# Mutational analysis of a nanobody against an allophanate hydrolase C-terminal domain-containing protein

The surface covered by the nanobody was formed mainly by two helical stretches of the target, a bacterial allophanate hydrolase C-terminal domain-containing protein. One stretch presented histidine, glutamine, threonine, glycine and leucine, while the other was rich in alanine. Binding was never measured, and every structure and outcome described here came from structure prediction.

Target sequence: MTYQEILLAVCGAHLSGMALNHQLTGLGAELRETTTTAADYQLYALNDLAPPRPGLQRVAEGTGHAIEVEIWALSPAAFGAFVAAIPVPMAIGMNRLIDGRWVKGFVAEPIALGQAEDISRSGGWRGYCAALTHSNGEMK

Starting nanobody sequence: QVQLVESGGGLVQPRGSLRLSCAASGFTSEIYWMSWYRQAPGKEREMVSTIIISNGETNYSDSVKGRFTISRDNAKNTVYLHMNSLKPEDTAVYYCNAVSRHSDPWGQGTQVTVSS

Folding the sequences together gives this model.
């Protein structure tokens, strides 16, 4: 029997090539598309988590950024297992995409964001991490 | 903290069989699922098989369906990968991974070589 798939937007450690992507592929999830959120988001670095990952927060239009996301498809059983493993301060809410769709996706609890670095200008976690690698390796 | 130790790799003839083992120790009661991945030279690490601890549900990559079976020994906190009908393209380092509440460890890997 074919199950209705659930789409999940990821913006951080679960992106392809990132430290927790195996949590999606291990559950049989499939990448459907790479896109961005609507320009209604701020992204923060949560460097105290292991591994480090971002916190995504929705804000008023005109005060936010479009943030890179990947959309992954999961079976309902895979989605349940994935959500059960999500640690504080992360949660699953709804992310608005640039094309207007609402998709299940990560949000961060507001308490985690007060001291976190705003990294929204990077456009996404992949860009932020790449810039860190260049700075650490190239700033001699 | 959860630690994983793989064993059972080796050199095998085409169409042969191997059984890999992954023994988990530490805070094993918090493990949600365990998986085998593999990485061939020059390729990305890819998922092979997963078992969800709570209900025993399994999944497999298309490349191994019908040939590989993942199983779990509840008493030993050990997961097995039974590999049958092995092909040269199955040659890789096989890694065990566990996803738990607070950690997501990998084993050191075990080499499987299927001679051509």
């Amino acid at each position: 029997m074919t199950y209705q798939e659930i789409l999940l937007a990821v913006c951080g450690a679960h992106l392809s090539g990132m430290a927790l992507n195996h949590q999606l592929t291990g559950l049989g999830a499939e990448l459907r598309e790479t896109t961005t959120t609507a320009a209604d988001y701020q992204l923060y670095a949560l460097n105290d988590l292991a591994p480090p990952r971002p916190g995504l927060q929705r804000v008023a239009e005109g005060t936010g950024h479009a943030i890179e996301v990947e959309i992954w498809a999961l079976s309902p059983a895979a989605f349940g297992a994935f959500v059960a493993a999500i640690p504080v301060p992360m949660a699953i809410g709804m992310n608005r995409l640039i094309d207007g769709r609402w998709v299940k996706g990560f949000v961060a609890e507001p308490i985690a964001l007060g001291q976190a670095e705003d990294i929204s200008r990077s456009g996404g976690w992949r860009g932020y991490c790449a810039a860190l690698t260049h700075s650490n390796g190239e700033m001699k | 903290q959860v630690q994983l130790v793989e064993s059972g790799g080796g050199l095998v003839q085409p169409r042969g069989s191997l059984r890999l083992s992954c023994a988990a120790s530490g805070f094993t009661s918090e493990i949600y699922w365990m998986s085998w991945y593999r990485q061939a030279p020059g390729k990305e690490r890819e998922m092979v098989s997963t078992i969800i601890i709570s209900n025993g549900e399994t999944n497999y990559s298309d490349s191994v369906k019908g040939r590989f079976t993942i199983s779990r020994d509840n008493a030993k906190n050990t997961v097995y990968l039974h590999m049958n009908s092995l092909k040269p393209e199955d040659t890789a380092v096989y890694y065990c991974n566990a996803v738990s509440r607070h950690s997501d460890p990998w084993g050191q890997g075990t080499q499987v070589t299927v001679s051509s």

Residues were numbered sequentially along each chain, without an antibody numbering scheme. All mutations were in the nanobody, whose binding loops are termed CDR1, CDR2 and CDR3. Each mutant was built on, and compared with, the best design so far, called the reference.

## 1. Positions 35, 99 and 104

This mutant carried glutamate in place of Ser35 in CDR1, with leucine in place of Val99 and glutamate in place of Asp104 in CDR3. Ser35 had grazed the target's Gly26, Val99 had rested against its Gln23, and Asp104 had contacted its Leu20 while hydrogen-bonding to His22 and Gln23.

The mutant was predicted to bind far less tightly than the reference and was discarded. No reliable complex emerged. All three side chains had grown, so crowding was plausible, but no single mutation could be blamed.

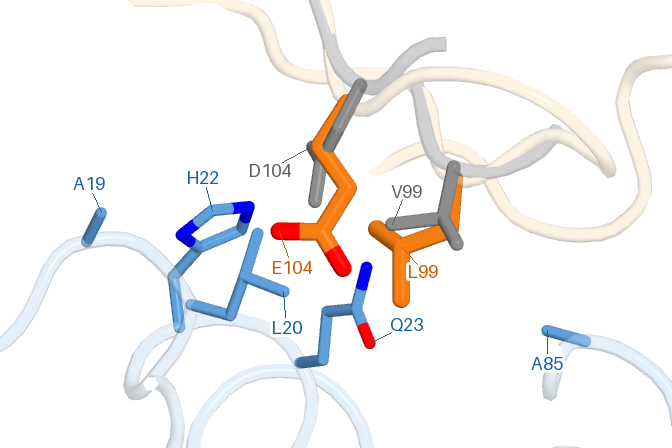
Glutamate in place of Asp104 and leucine in place of Val99, overlaid on the earlier pose near target Leu20, His22 and Gln23, with old side chains gray, new ones orange and target residues blue. Here and below, any dashes link polar atoms that lie close in one sampled model; some don't hold up in repeat predictions, and the text doesn't count them.

## 2. Position 50

Leucine was introduced in place of Thr50, a CDR2 residue that had lain against the target's Gly26 and hydrogen-bonded to its backbone.

With leucine in place, the binder greatly underperformed the reference in the model. Leu50 reached target Gly26 and Leu27 but made no hydrogen bond. Glycine lets a partner approach the backbone closely, and leucine was probably too bulky for so close a fit.

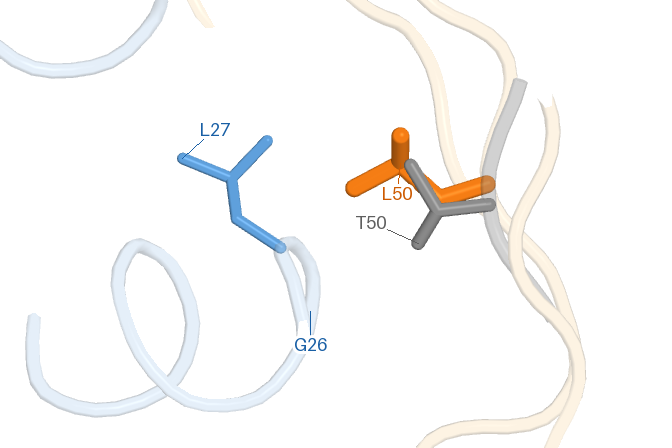
Leucine in place of Thr50, with target Gly26 and Leu27.

## 3. Positions 33, 57 and 104

The mutations were tyrosine in place of Trp33, methionine in place of Glu57 and lysine in place of Asp104. Trp33, in CDR1, had bridged both target helices through Gln23, Leu27, Ala81, Phe82 and Ala85. Glu57, in CDR2, had skimmed target Ala77, and Asp104 had bonded to target His22 and Gln23.

Once these changes were made, the computed grip was far looser than that of the reference, with no dependable binding arrangement. Both the smaller ring and the charge reversal at 104 may have contributed.

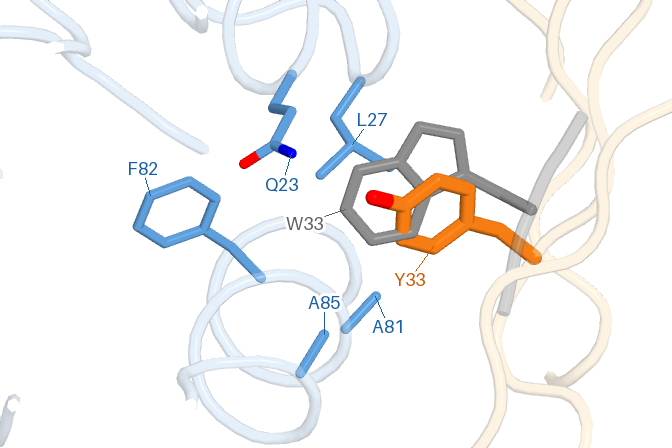
Tyrosine in place of Trp33, with target Gln23, Leu27, Ala81, Phe82 and Ala85.

## 4. Position 33

Methionine in place of Trp33 was the only mutation, removing the indole ring that had spanned the two target helices.

This variant was expected to bind much less tightly than the reference, and the model could not place it with confidence. Since methionine is also hydrophobic, the result suggested that the site needed the breadth and rigidity of tryptophan.

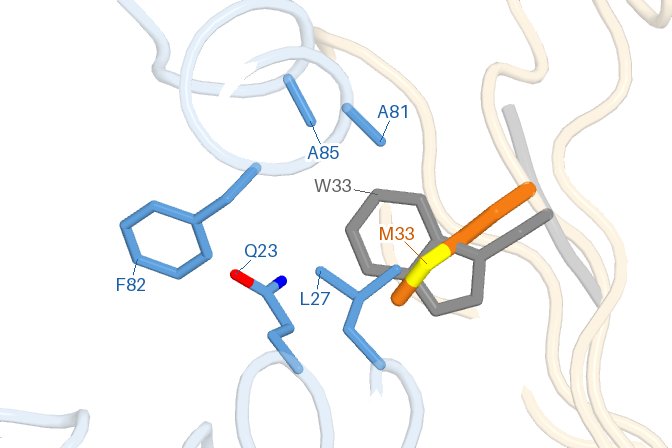
Methionine in place of Trp33, with target Gln23, Leu27, Ala81, Phe82 and Ala85.

## 5. Positions 32, 52 and 104

This mutant combined alanine in place of Tyr32, phenylalanine in place of Ile52 and asparagine in place of Asp104. Tyr32, in CDR1, had covered target Ala84 and Ala85 and bonded to the Ala84 backbone. Ile52, in CDR2, had met target Leu27, and Asp104 had bonded to target His22 and Gln23.

The binder underperformed the reference in the prediction. Ala32 met only target Ala81, and Asn104 merely brushed target Leu20 and Gln23. These losses apparently outweighed the new contacts of Phe52 with target Ala77 and Ala78, and of the binder's Arg101 with target Ala85.

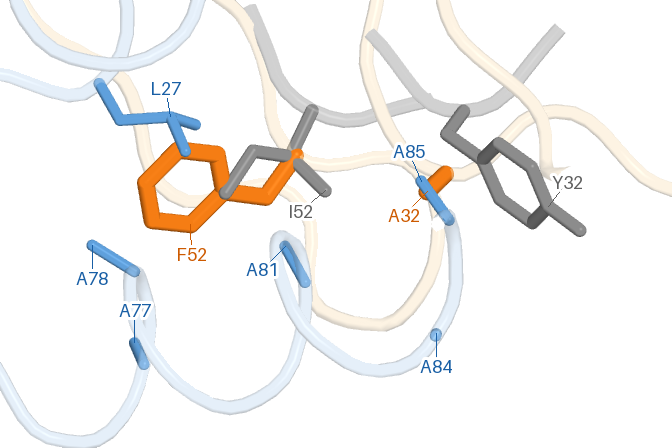
Phenylalanine in place of Ile52 and alanine in place of Tyr32, with target Leu27, Ala77, Ala78, Ala81, Ala84 and Ala85.

## 6. Positions 35, 59 and 101

Aspartate was introduced in place of Ser35, glutamine in place of Asn59 in CDR2, and leucine in place of Arg101 in CDR3. The original contacts had all been faint: Ser35 with target Gly26, Asn59 with target Gly26 to Gly28, and Arg101 with target Ala85 and Pro87.

The predicted grip became far looser than that of the reference, and no credible complex formed. As in mutant 1, an acid at 35 may have been stranded without water or a partner, although neither mutant isolated this effect.

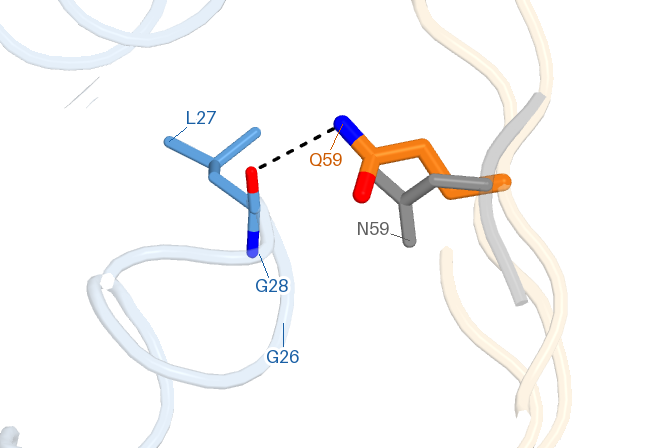
Glutamine in place of Asn59, with target Gly26, Leu27 and Gly28.

## 7. Positions 32, 33 and 50

The mutations were valine in place of Tyr32, methionine in place of Trp33 and asparagine in place of Thr50. On the target, Tyr32 had covered Ala84 and Ala85, Trp33 had bridged the helices, and Thr50 had bonded to Gly26.

The mutant was predicted to bind far less tightly than the reference. Val32 still met both alanines and Asn50 kept the backbone bond, but Met33 retained only target Leu27. Given mutant 4, losing the tryptophan was probably sufficient explanation.

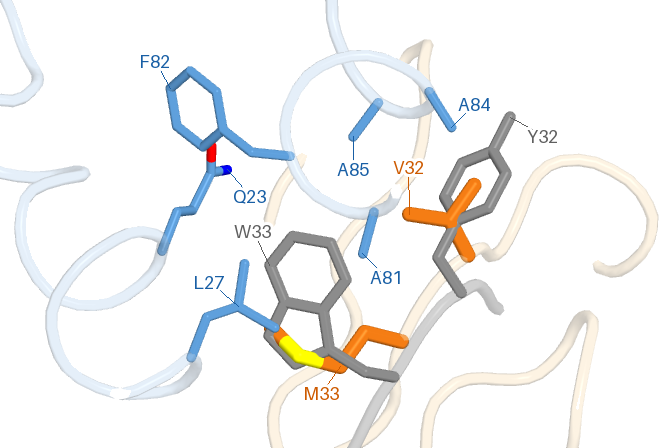
Methionine in place of Trp33 and valine in place of Tyr32, with target Gln23, Leu27, Ala81, Phe82, Ala84 and Ala85.

## 8. Positions 50, 97 and 104

This mutant carried valine in place of Thr50, aspartate in place of Asn97 in CDR3, and leucine in place of Asp104. Thr50 had bonded to target Gly26, Asn97 had grazed target His22, and Asp104 had bonded to target His22 and Gln23.

With these in place, the binder roughly matched the reference in the model and was not retained. Val50 stayed against Gly26 without a hydrogen bond, suggesting that threonine's compact shape mattered more than its hydroxyl. Asp97 and Leu104 made no lasting contact. Shifts elsewhere may have compensated, as the binder's Tyr32 gained target Ala81 and its Ile52 gained target Ala77.

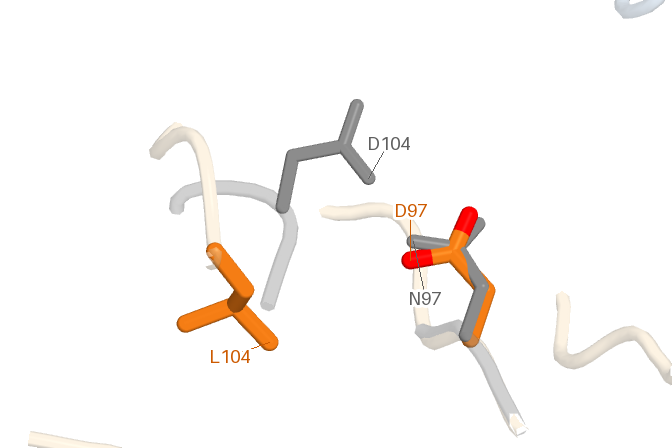
Leucine in place of Asp104 and aspartate in place of Asn97, with the old binder overlaid on the new pose and no target residue near enough to draw.

## 9. Position 103

Glutamate was introduced in place of Ser103, a CDR3 residue that had made no persistent contact with the target.

Once this mutation was made, the binder was expected to grip more tightly than the reference, and it became the new reference. Glu103 also stayed clear of the target, although the binder's Ile52 gained contact with target Ala77. The contacts offered no direct explanation for the improvement.

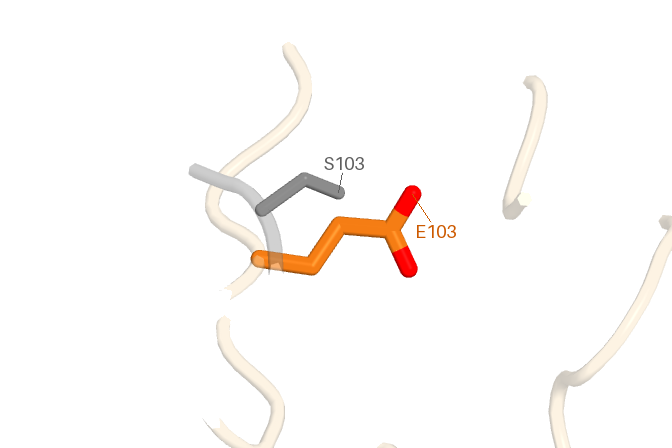
Glutamate in place of Ser103, with no target residue near enough to draw.

## 10. Positions 33, 52 and 101

The mutations were arginine in place of Trp33, proline in place of Ile52 and glutamine in place of Arg101. Trp33 had spanned the helices, Ile52 had met target Leu27, Ala77 and Ala81, and Arg101 had skirted target Ala84 to Pro87.

The variant was predicted to bind far less tightly than the reference and had no trustworthy placement. Arginine probably suited the largely nonpolar patch poorly, and proline may also have distorted CDR2.

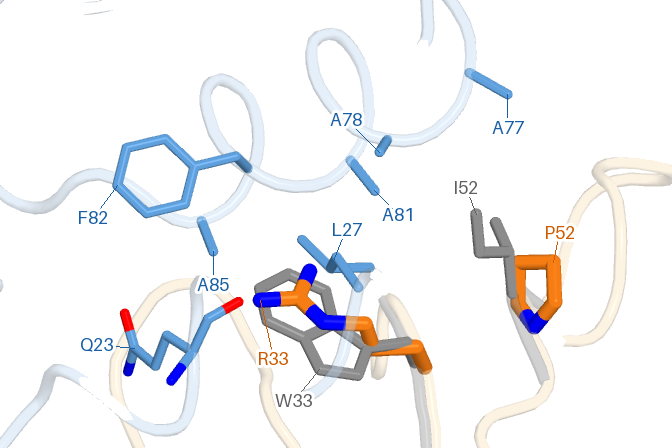
Arginine in place of Trp33 and proline in place of Ile52, overlaid on the earlier pose near target Gln23, Leu27, Ala77, Ala81, Phe82 and Ala85.

## 11. Position 32

Tryptophan was introduced in place of Tyr32, which had covered target Ala84 and Ala85 and bonded to the Ala84 backbone.

The computed performance matched that of the reference, and the mutation was not kept. Trp32 covered the same alanines without the bond, while the binder's Arg101 gained target Ala85. This flat surface seemed to accept different rings, with the hydrogen bond dispensable.

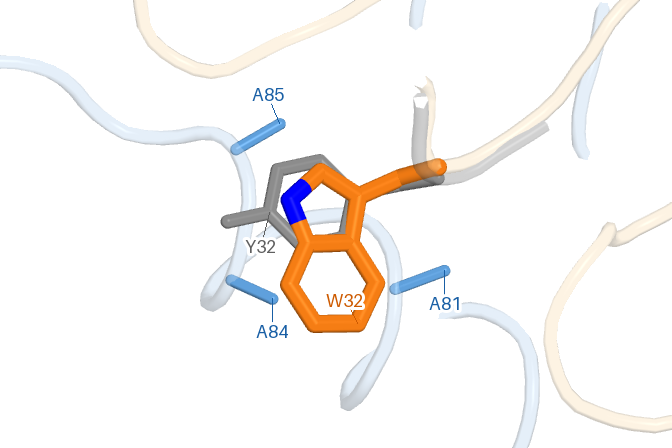
Tryptophan in place of Tyr32, with target Ala81, Ala84 and Ala85.

## 12. Positions 50, 102 and 104

This mutant combined lysine in place of Thr50, phenylalanine in place of His102 in CDR3, and isoleucine in place of Asp104. Thr50 had bonded to target Gly26 and Asp104 to target His22 and Gln23, whereas His102 had lacked a regular partner.

The modelled grip was far looser than that of the reference, and the complex was left unresolved. The long, charged lysine was a likely cause, since leucine alone had already been poorly tolerated at 50.

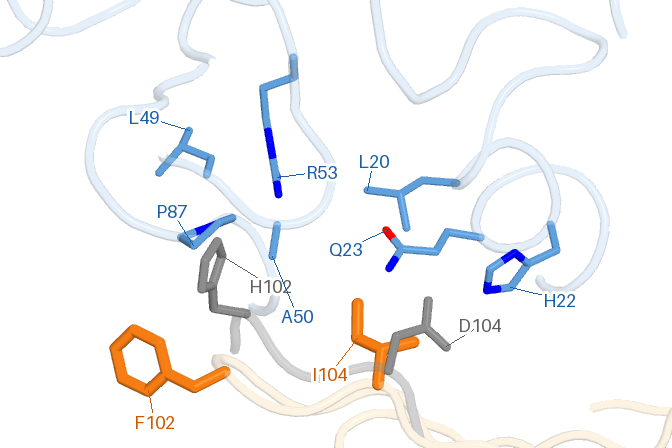
Isoleucine in place of Asp104 and phenylalanine in place of His102, overlaid on the earlier pose near target Leu20, His22, Gln23 and Pro87.

## 13. Positions 32, 100 and 104

The mutations were phenylalanine in place of Tyr32, glycine in place of Ser100 in CDR3, and glutamate in place of Asp104. On the target, Tyr32 had engaged Ala84 and Ala85, Ser100 had brushed Ala85, and Asp104 had bonded to His22 and Gln23.

The mutant was predicted to bind more tightly than the reference and replaced it. Phe32 lost the backbone bond but added target Ala81, Gly100 still brushed Ala85, and Glu104 kept its bonds while also lying against Gln23. In CDR2, Glu57 gained a hydrogen bond to target Ser75 and Asn59 one to the target's Leu27 backbone. A better overall fit seemed likely, though no mutation could be credited alone.

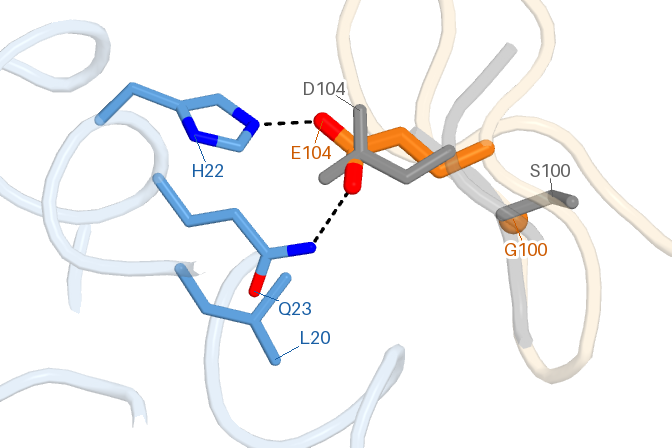
Glutamate in place of Asp104 and glycine in place of Ser100, with target Leu20, His22 and Gln23.

## 14. Positions 33, 50 and 100

Histidine was introduced in place of Trp33, lysine in place of Thr50 and tyrosine in place of Gly100. Trp33 had bridged the helices, Thr50 had bonded to target Gly26, and Gly100 had grazed target Ala85.

With these in place, the binder fell far short of the reference in the prediction, which gave no convincing complex. A smaller ring at 33 and a longer chain at 50 probably repeated the earlier problems.

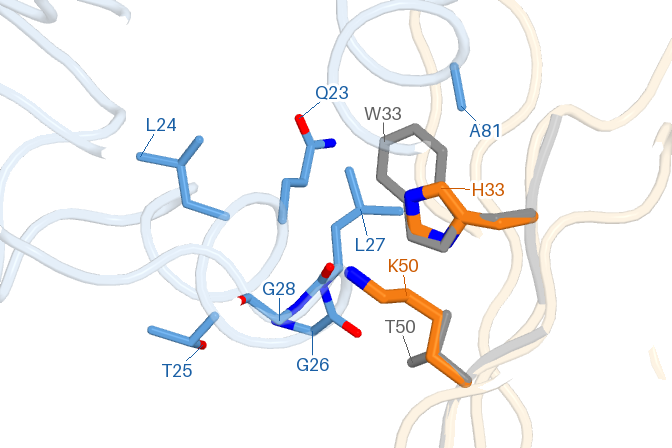
Histidine in place of Trp33 and lysine in place of Thr50, overlaid on the earlier pose near target Gln23, Gly26, Leu27 and Ala81.

## 15. Positions 32, 57 and 59

This mutant carried tryptophan in place of Phe32, glutamine in place of Glu57 and leucine in place of Asn59. Phe32 had covered target Ala81, Ala84 and Ala85, while Glu57 had bonded to target Ser75 and Asn59 to the target's Leu27 backbone.

Its expected grip was far looser than that of the reference, with no reliable docked structure. Since mutant 11 had tolerated Trp32, albeit in an earlier background, suspicion fell on the lost charge and polarity in CDR2.

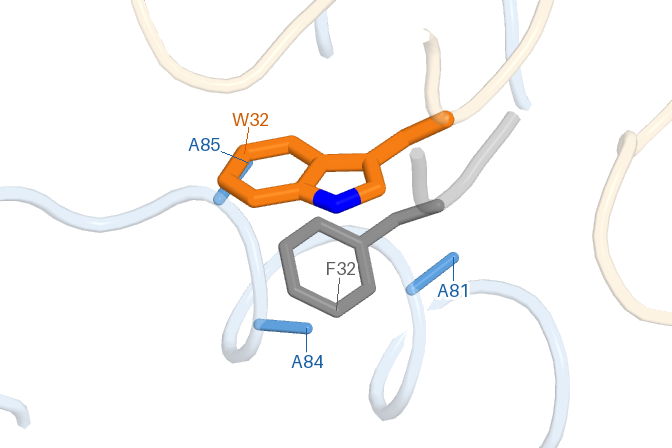
Tryptophan in place of Phe32, with target Ala81, Ala84 and Ala85.

## 16. Position 102

Tyrosine was introduced in place of His102, which in the current reference had rested against target Pro87.

The variant was predicted to bind about as well as the reference and was set aside. Tyr102 kept the proline contact, suggesting that either ring could serve. The binder's Arg101 gained target Ile86 and Pro87, and its Asn59 switched backbone partners from target Leu27 to Gly26.

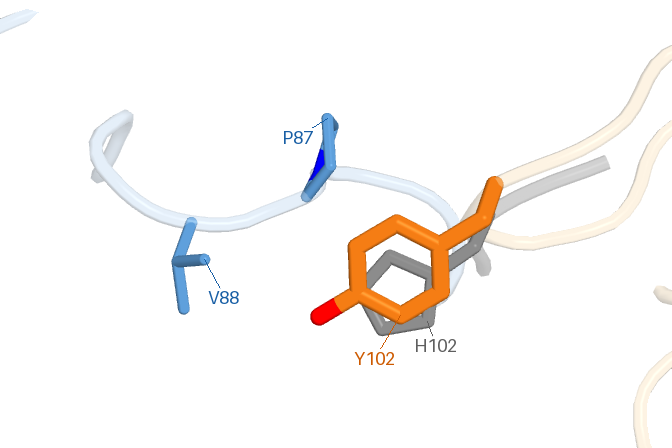
Tyrosine in place of His102, with target Pro87 and Val88.

## 17. Positions 55, 101 and 104

The mutations were glycine in place of Asn55 in CDR2, asparagine in place of Arg101 and isoleucine in place of Glu104. On the target, Asn55 had skimmed Ala77, Arg101 had bonded to the Ala84 backbone, and Glu104 had bonded to His22 and Gln23.

The binder underperformed the reference in the model. Gly55 lost contact, Asn101 only grazed Ala84, and Ile104 only grazed Gln23. Losing hydrogen bonds to both helices together plausibly explained the decline.

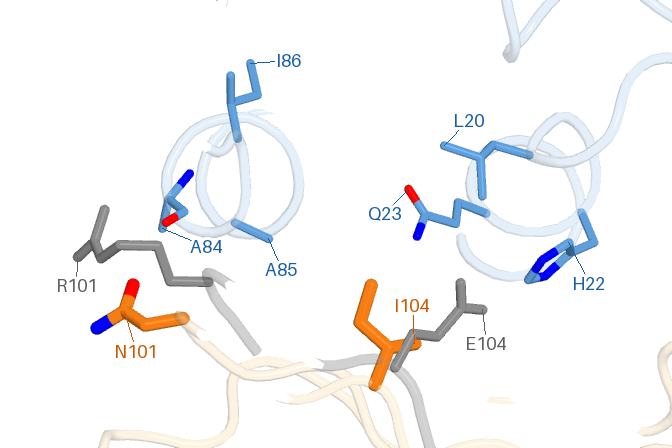
Isoleucine in place of Glu104 and asparagine in place of Arg101, with target His22, Gln23, Ala84 and Ala85.

## 18. Positions 32, 55 and 102

This mutant combined histidine in place of Phe32, alanine in place of Asn55 and tyrosine in place of His102. Phe32 had covered target Ala81, Ala84 and Ala85, Asn55 had skimmed target Ala77, and His102 had met target Pro87.

Once these changes were made, the predicted grip was tighter than that of the reference, and the mutant was adopted. His32 covered the same alanines and restored the Ala84 backbone bond. Ala55 still skimmed Ala77, and Tyr102 made no lasting contact. The binder's Glu57 gained target Ala77 and its Arg101 gained target Ala85 and Pro87, although Asn59 lost its Leu27 bond. A ring that also forms a hydrogen bond may have helped, but its effect was not isolated.

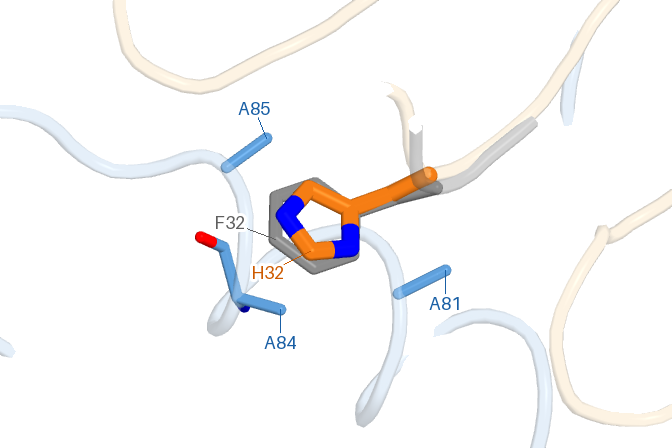
Histidine in place of Phe32, with target Ala81, Ala84 and Ala85.

## The resulting design and the requirements of the target

Mutant 18 was the best design overall. It differed from the start at His32, Ala55, Gly100, Tyr102, Glu103 and Glu104, and was predicted to bind far more tightly, through a confidently modelled interface.

Final nanobody sequence: QVQLVESGGGLVQPRGSLRLSCAASGFTSEIHWMSWYRQAPGKEREMVSTIIISAGETNYSDSVKGRFTISRDNAKNTVYLHMNSLKPEDTAVYYCNAVGRYEEPWGQGTQVTVSS

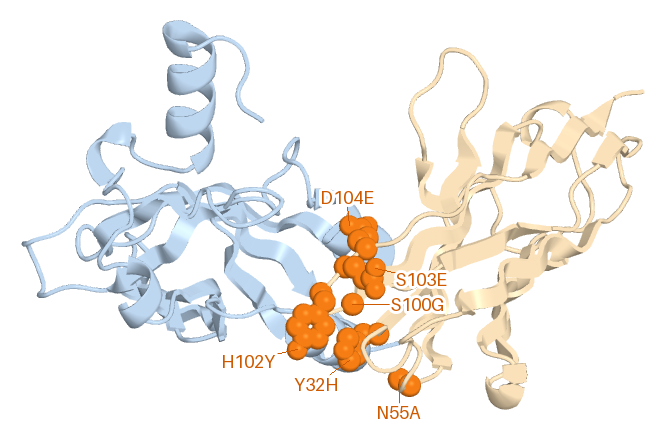
The final complex, with the target pale blue, the binder pale orange and side chains differing from the start as orange spheres.

The predictions favored an interface built around the binder's Trp33, bridging the two target helices. Next to the target's Gly26 they favored a compact residue at 50, preferably threonine, although valine was tolerated in one combination. The target's Ala81, Ala84 and Ala85 were best covered by a ring at 32, and its Leu27, Ala77 and Ala78 were served by Ile52. The framework residues Tyr37 and Met47 met target His22 and Gly26 in the final design but were never varied.

At the edges, the models favored an acid at 104 for target His22 and Gln23, though it was not indispensable, along with Glu57 near target Ser75 and Arg101 near target Ala85 and Pro87. Glu103 helped without a direct contact. The clearest changes to avoid were replacing Trp33 and placing a long side chain at 50. Acids at 35 and substitutions at 57 or 59 also accompanied large predicted losses, but were tested only alongside other mutations.